# Tuning an antibody Fv against a KaiB domain-containing protein

The surface this Fv covers takes in a helical stretch, the strand that follows it, and loops from near both ends of the chain. It belongs to a KaiB domain-containing protein from an Acidobacteriota bacterium, and it mixes arginine and lysine with small nonpolar patches.

Target sequence: MLLRRILRLVHPRPAVGKTRIELVLYVSAASSHTATARRNCEALLARFDQRRVRFEVCDISRHPDRAESDGICFTPVLMKKRPLPRAYVIGDLSNTAALMDLLVSCGVDPLR

Starting Fv: VH: QVQLQESGAEVMKPGASVKISCKATGYTFTDYYMEWVKQRPGHGLEWIGEIDPSDGDTYYNEKFKGKATFTADTSSNTAYMQLSSLTSEDSAVYYCARDDLAFDYWGQGTTLTVSS VL: DIELTQSPATLSVTPGDSVSLSCRASQSNFFPIHWYQQKSHESPRLLIKYTDQLQSGIPSRFSGSGSGTDFTLSINSVETEDFGMYFCQQRYFQTITFGGGTKLEIK

This is the structural model for those sequences.
Amino acid sequence: MLLRRILRLVHPRPAVGKTRIELVLYVSAASSHTATARRNCEALLARFDQRRVRFEVCDISRHPDRAESDGICFTPVLMKKRPLPRAYVIGDLSNTAALMDLLVSCGVDPLR
Amino acid sequence: QVQLQESGAEVMKPGASVKISCKATGYTFTDYYMEWVKQRPGHGLEWIGEIDPSDGDTYYNEKFKGKATFTADTSSNTAYMQLSSLTSEDSAVYYCARDDLAFDYWGQGTTLTVSS
Amino acid sequence: DIELTQSPATLSVTPGDSVSLSCRASQSNFFPIHWYQQKSHESPRLLIKYTDQLQSGIPSRFSGSGSGTDFTLSINSVETEDFGMYFCQQRYFQTITFGGGTKLEIK
Repeated sequence: MLLRRILRLVHPRPAVGKTRIELVLYVSAASSHTATARRNCEALLARFDQRRVRFEVCDISRHPDRAESDGICFTPVLMKKRPLPRAYVIGDLSNTAALMDLLVSCGVDPLR
Repeated sequence: QVQLQESGAEVMKPGASVKISCKATGYTFTDYYMEWVKQRPGHGLEWIGEIDPSDGDTYYNEKFKGKATFTADTSSNTAYMQLSSLTSEDSAVYYCARDDLAFDYWGQGTTLTVSS
Repeated sequence: DIELTQSPATLSVTPGDSVSLSCRASQSNFFPIHWYQQKSHESPRLLIKYTDQLQSGIPSRFSGSGSGTDFTLSINSVETEDFGMYFCQQRYFQTITFGGGTKLEIK
């Protein structure tokens, strides 16, 4: 407890060089998993500074060209568009470990 | 002490453009997003959008795309909002605000009146 | 697409009363609410951030609570300086929405 507090005072959070992560959740409007995937993303992402996270939902039925160009073979899938390289988290995100690890590895820290 | 100083009140004719400034002092200008907010008389607050002064990245409320344009000048620590093709619906008080996870400091407001 | 509905629109009270102001989000989500005060002819001022965190310099008679769709700003023993407008706000990813406001006025 005390050591963590001292380390925060000596190594303050970087104020400049902000990493901005861009995420696209690919869904199908007909899928029963769409609401679950969106809810799970929102629950996790709400723990982060929203100025560092850009999040978009793409319905592949409305944007088939975009799903094809991004290599989306099934839904739901969360794609990290930036920073490069691209990464994918497949499924409805009921297990949040992969997305959490992805955010932290990009320097996007949770608020809480 | 953080301060946001906006430019003075404007009276404009329909169809004109106006540029409102917001000068930041008392903090590192590039460390925080700048937000812009509209308040019409007797109405609440309406978010217009934001700019990251460190790289000029912007995001606009869909309602204001094509109406508002944000810029920032890091040499003068000043953010700008330009409103184009003014109509009477643009008559309002306009605020800039610093975003530190919430809007912790606000400018004094710029009153814009658009009349023929 | 998030709407914030504040109620009541106007709340008339006597100094010393304790009051609660409501902010209801149109969708249940996990994002926090921020609260602002705006006195006549002044700019808004941040009161509560992240639903329940009191901003530095704000009197402890103000508090916030809530989750999901229902959020509350509470003022314990209203003082004459507290009259004015109160707005809630939520950031839902890139988009920021304000509530319509509650006017707190003297009875």

All structures here, and all verdicts on whether a change helps, hurts or preserves binding, are computed rather than measured. Numbering runs sequentially along each chain and follows no antibody scheme. Binder residues are marked heavy or light, and unmarked residues are the target's. Each variant is built on the current lead and compared with it.

## Heavy D31->N / light F31->M / light Y92->F

This variant is predicted to bind worse than the starting design. Light Y92 in CDR-L3 hydrogen-bonds to E42, whereas phenylalanine lacks the hydroxyl and only grazes it. Light M31 keeps the contacts with A46 and Q50, and heavy N31 gives up a faint one with V16. Neighboring contacts shift too, so the lost hydrogen bond is only a likely cause.

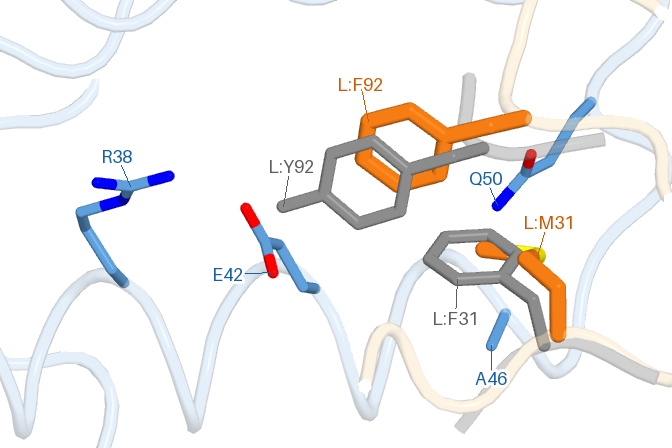
Light F31->M / light Y92->F near R38, E42, A46 and Q50, with old side chains gray, new ones orange and target residues blue. Here and below, any dashes link polar atoms that lie close in one sampled model; the text goes by what most predictions agree on, which may be fewer bonds.

## Heavy S54->G / light F30->Y / light F31->P

With these changes, predicted association deteriorates sharply, and no reliable complex emerges. In the lead, heavy S54 only brushes K18, while the two CDR-L1 phenylalanines cover the helix at R39, E42, A43, A46 and Q50. Proline removes a ring and constrains the backbone, which may disrupt that cover.

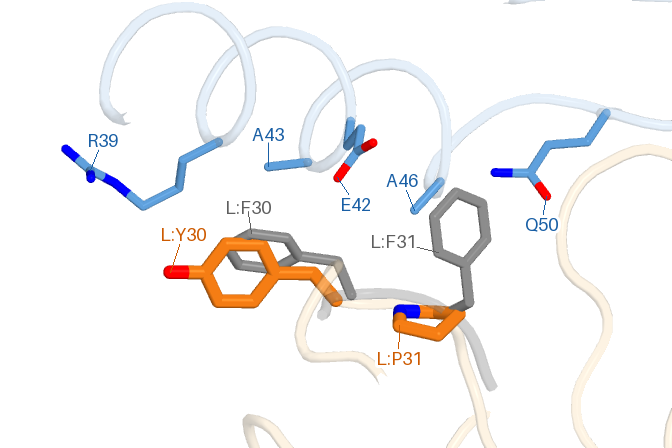
Light F30->Y / light F31->P beside R39, E42, A43, A46 and Q50.

## Heavy Y33->W / heavy S54->F

Carrying this pair, the binder is expected to attach about as firmly as before. In CDR-H1, tryptophan trades the tyrosine's hydrogen bonds to R20 and the R51 backbone for packing against both arginines. Heavy F54 reaches V16 and G17. Gains and losses may cancel, and the lead stays.

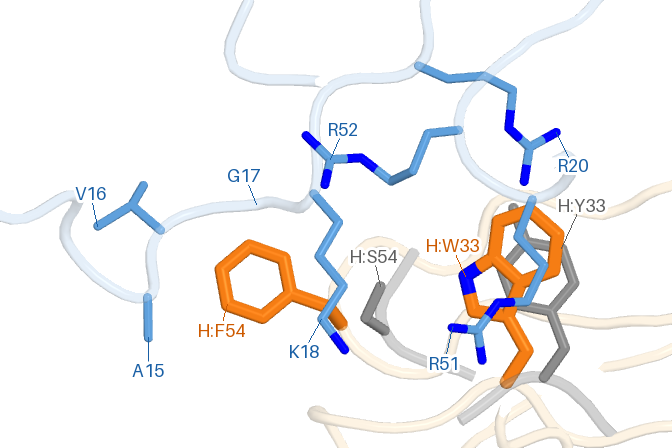
Heavy Y33->W / heavy S54->F with A15 through K18, R20, R51 and R52.

## Light Y50->F / light R91->H / light Y92->F

The prediction puts this variant far below the current lead, with no trustworthy placement. The original residues touch L111, Q50 and E42, respectively. The hydroxyl that bonds to E42 is missing again, but the other changes could matter as much.

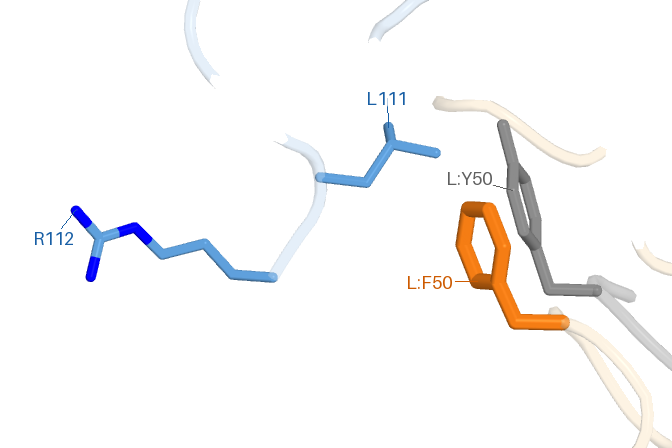
Light Y50->F next to L111 and R112.

## Heavy D52->Q / heavy D55->Y / light R91->D

Modelled association falls steeply here, and the docking is uncertain. Heavy D52 in CDR-H2 gives up the charge behind its salt bridge to K18, heavy D55 has no stable contact to lose, and the light R91 that rests against Q50 becomes short and acidic. Their separate effects are unknown.

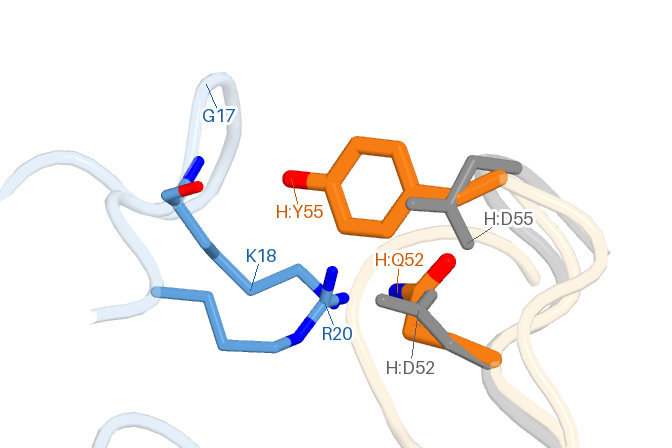
Heavy D52->Q / heavy D55->Y near G17, K18 and R20, with the variant overlaid on the earlier design's pose.

## Heavy Y33->W / heavy D52->Y / heavy Y59->S

This binder is predicted to attach much more firmly, and it becomes the current lead. Heavy W33 lies against R20 and R51. Heavy Y52 swaps the K18 salt bridge for packing and a hydrogen bond to the G17 backbone. Heavy S59 hydrogen-bonds to R20 and R54, where tyrosine made no lasting contact.

The surroundings reorganize as well. R20 changes salt-bridge partner from heavy D57 to heavy E50, heavy T58 bonds to R54 through backbone, and heavy L101 leaves D49 and L111. The small serine may make room for this polar network, which seems to outweigh R20's new proximity to the positive light R91. No change earns the credit alone.

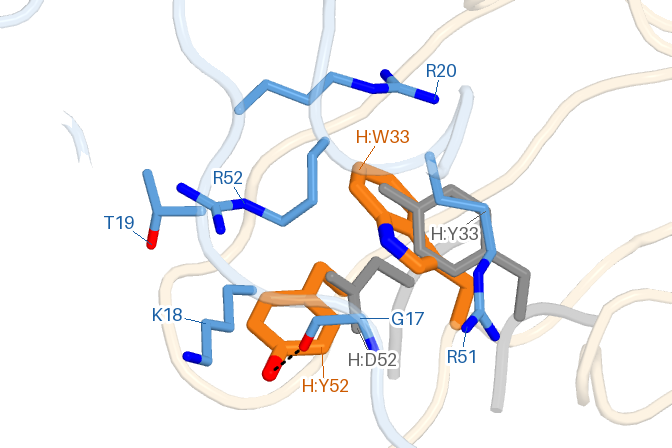
Heavy Y33->W / heavy D52->Y with G17 through R20, R51 and R52.

## Heavy L101->I / light F30->Y / light R91->A

By the prediction, this variant binds far worse than the current lead and finds no dependable pose. Heavy L101 in CDR-H3 touches R51, and light F30 lies on the helix. Alanine at light 91 removes the like charge near R20, but also the long side chain against Q50 and R51. Every variant replacing light R91 fares badly, though always alongside other changes.

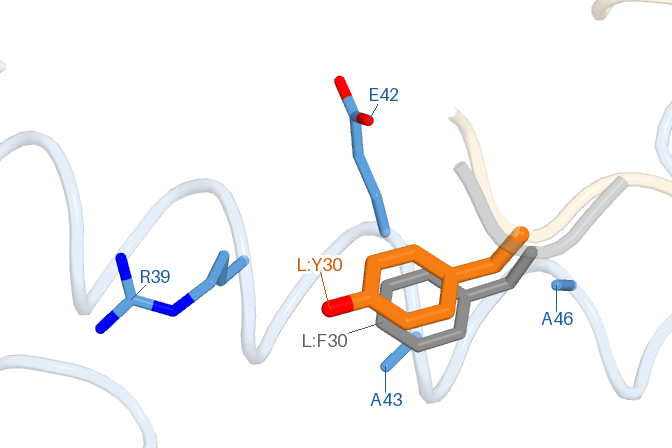
Light F30->Y facing R39, E42, A43 and A46.

## Light I33->A / light Q55->E

With this pair, computed association improves, and both changes carry forward. Neither position, in CDR-L1 and CDR-L2 respectively, steadily touches the target before or after, so contacts don't explain the gain. Altered loop support or extra negative charge toward a basic target are possibilities.

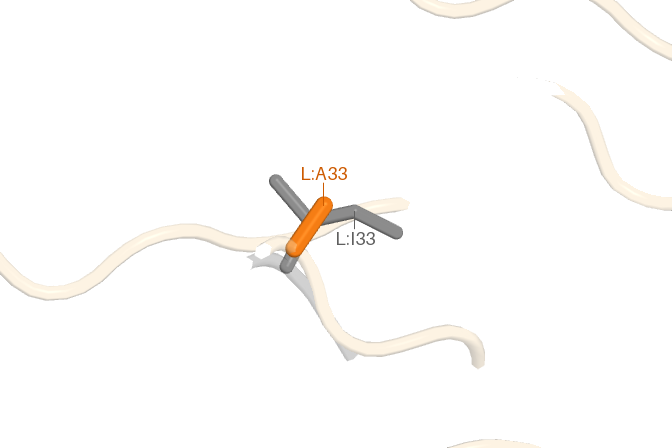
Light I33->A, with no target residue close enough to draw.

## Heavy L101->G

Carrying glycine here, the binder should attach with roughly equal firmness, according to the model. Leucine's packing against R51 dwindles to a slight touch, which suggests that it contributes little. The lead keeps leucine.

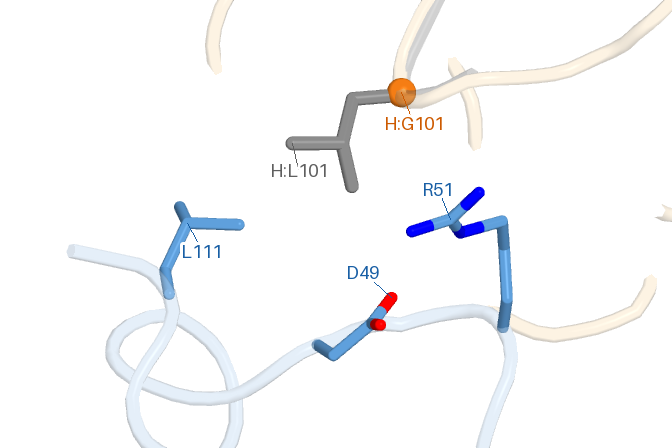
Heavy L101->G near D49, R51 and L111.

## Heavy Y52->R

This variant is predicted to bind much like the current lead, and is not kept. Tyrosine only skims K18 in this lead. Arginine hydrogen-bonds to the K18 backbone but sits near the target's own R52, so repulsion may offset the gain. Heavy D57 also moves its salt bridge from R54 to R20.

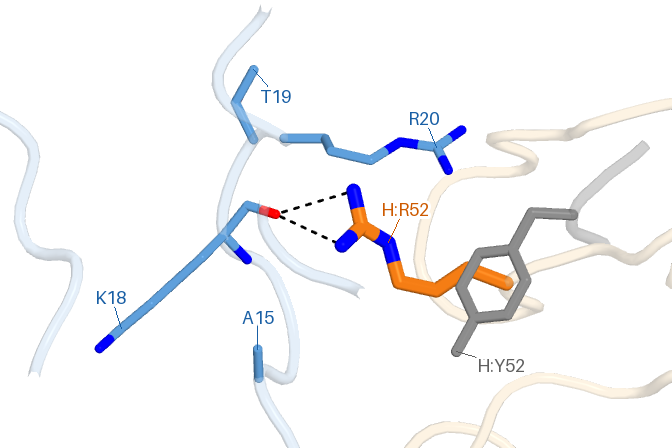
Heavy Y52->R with A15, K18, T19 and R20.

## Heavy S54->F

With this change alone, predicted association improves, giving a new lead. Serine makes no consistent contact, while phenylalanine settles against K18, whose long aliphatic stem suits an aromatic ring. The same change was neutral earlier in combination with heavy Y33->W, when it reached V16 and G17, so its value probably depends on its neighbors.

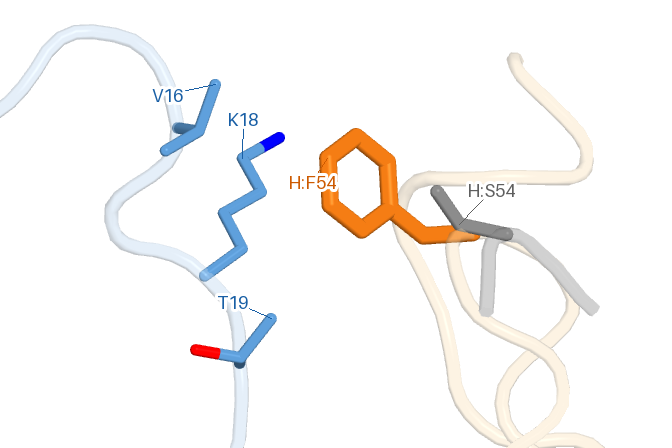
Heavy S54->F beside V16, K18 and T19.

## Heavy Y52->D / light F31->Y / light Q94->E

This binder is expected to attach far less firmly, and its placement is unreliable. The changes remove a ring from K18, add a hydroxyl beside A46 and Q50, and replace a glutamine that touches R54 and hydrogen-bonds to the F55 backbone. Glutamate lacks the amide donor, which may matter. Adding acids to face a basic surface is evidently no guarantee.

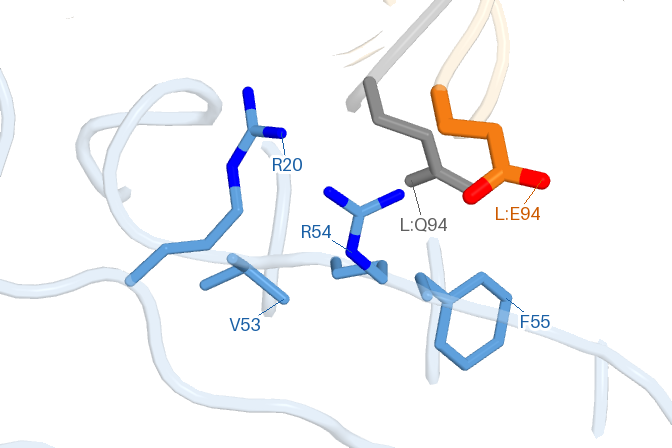
Light Q94->E near R20, V53, R54 and F55, with the variant overlaid on the earlier design's pose.

## Heavy D57->L

The prediction has this variant binding far worse than the current lead. Aspartate forms a salt bridge with R54, while leucine merely leans on R20. The heavy E50 bridge to R20 and the heavy T58 backbone bond to R54 disappear too. This single change suggests that the acid holds the wider arginine network together.

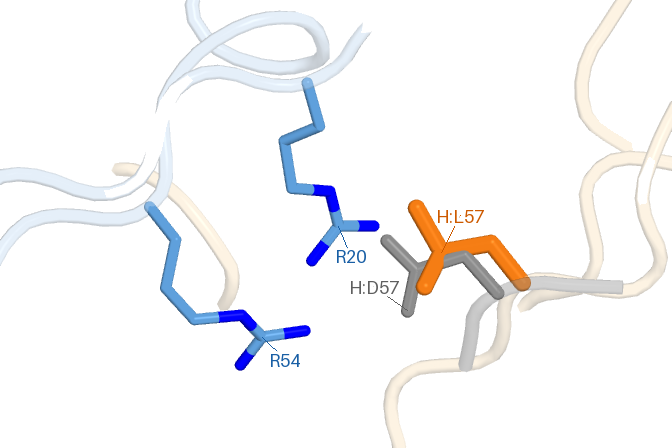
Heavy D57->L with R20 and R54.

## Light F30->V

With valine here, modelled association holds about steady, and the lead is unchanged. The ring's contacts with R39, E42 and A43 give way to glancing ones with E42, A43 and A46. A large aromatic therefore seems dispensable at this position.

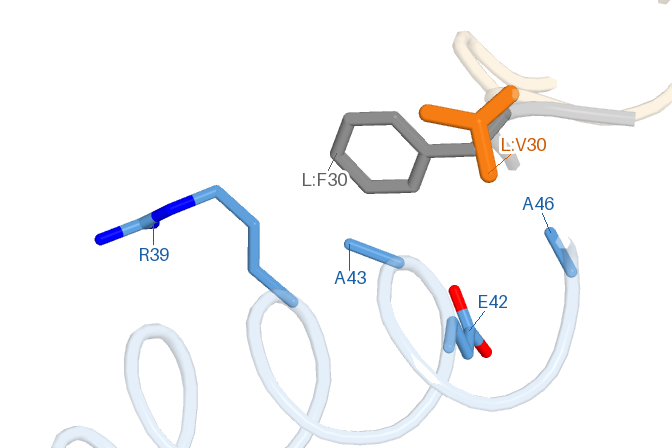
Light F30->V facing R39, E42, A43 and A46.

## Heavy F54->V / heavy D57->N / light Q94->T

Carrying these changes, the binder is predicted to attach much less firmly. Heavy V54 loses K18, and heavy N57 hydrogen-bonds to R20 in place of the R54 salt bridge. Light T94 touches R20 and R54 but drops the bond to the F55 backbone. The result fits a need for charge at heavy 57, though all three losses could contribute.

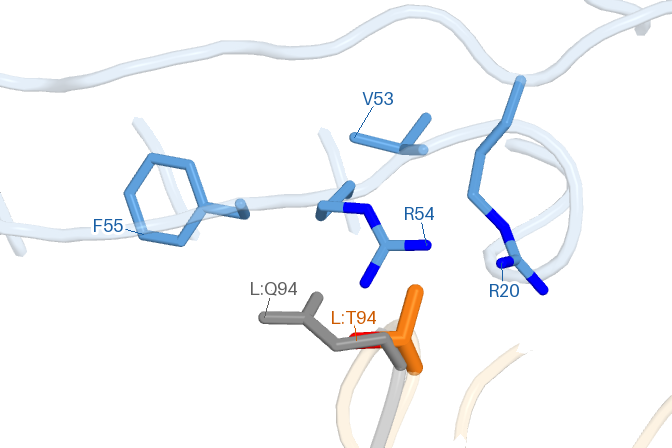
Light Q94->T with R20, V53, R54 and F55.

## What this target wants

The best design carries heavy Y33->W / D52->Y / S54->F / Y59->S and light I33->A / Q55->E. It is predicted to bind far better than the starting Fv, with a confidently modelled interface.

Final Fv: VH: QVQLQESGAEVMKPGASVKISCKATGYTFTDYWMEWVKQRPGHGLEWIGEIYPFDGDTSYNEKFKGKATFTADTSSNTAYMQLSSLTSEDSAVYYCARDDLAFDYWGQGTTLTVSS VL: DIELTQSPATLSVTPGDSVSLSCRASQSNFFPAHWYQQKSHESPRLLIKYTDQLESGIPSRFSGSGSGTDFTLSINSVETEDFGMYFCQQRYFQTITFGGGTKLEIK

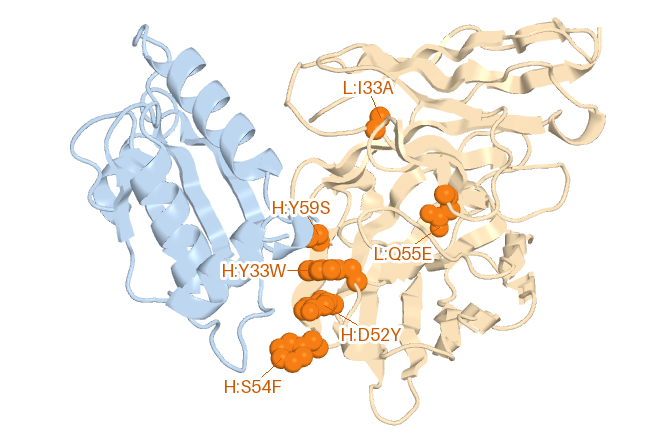
The whole final complex, with the target pale blue, the binder pale orange and side chains that differ from the start as orange spheres.

The predictions favor meeting the basic patch with both acids and rings. Heavy D57 pairs with R54, heavy E50 with R20, and heavy D31 and D99 with K18 and R51, while the small heavy S59 hydrogen-bonds to R20. Aromatics at heavy 33, 52 and 54 cover R20, R51 and K18, although heavy 52 also tolerates arginine.

On the helix and strand, they favor keeping light F31 against A46 and Q50, light Y92 bonded to R38 and E42, light F93 among L45, V53 and F55, and light Q94 bonded to the F55 backbone. Those preferences rest on contacts and combined changes, so they are less certain. Light F30 and heavy L101 can each shrink at little predicted cost.

The clearest thing to avoid is removing the acid at heavy 57. Replacing light R91, stripping the light Y92 hydroxyl or changing several contacting residues of the light chain together also looks risky.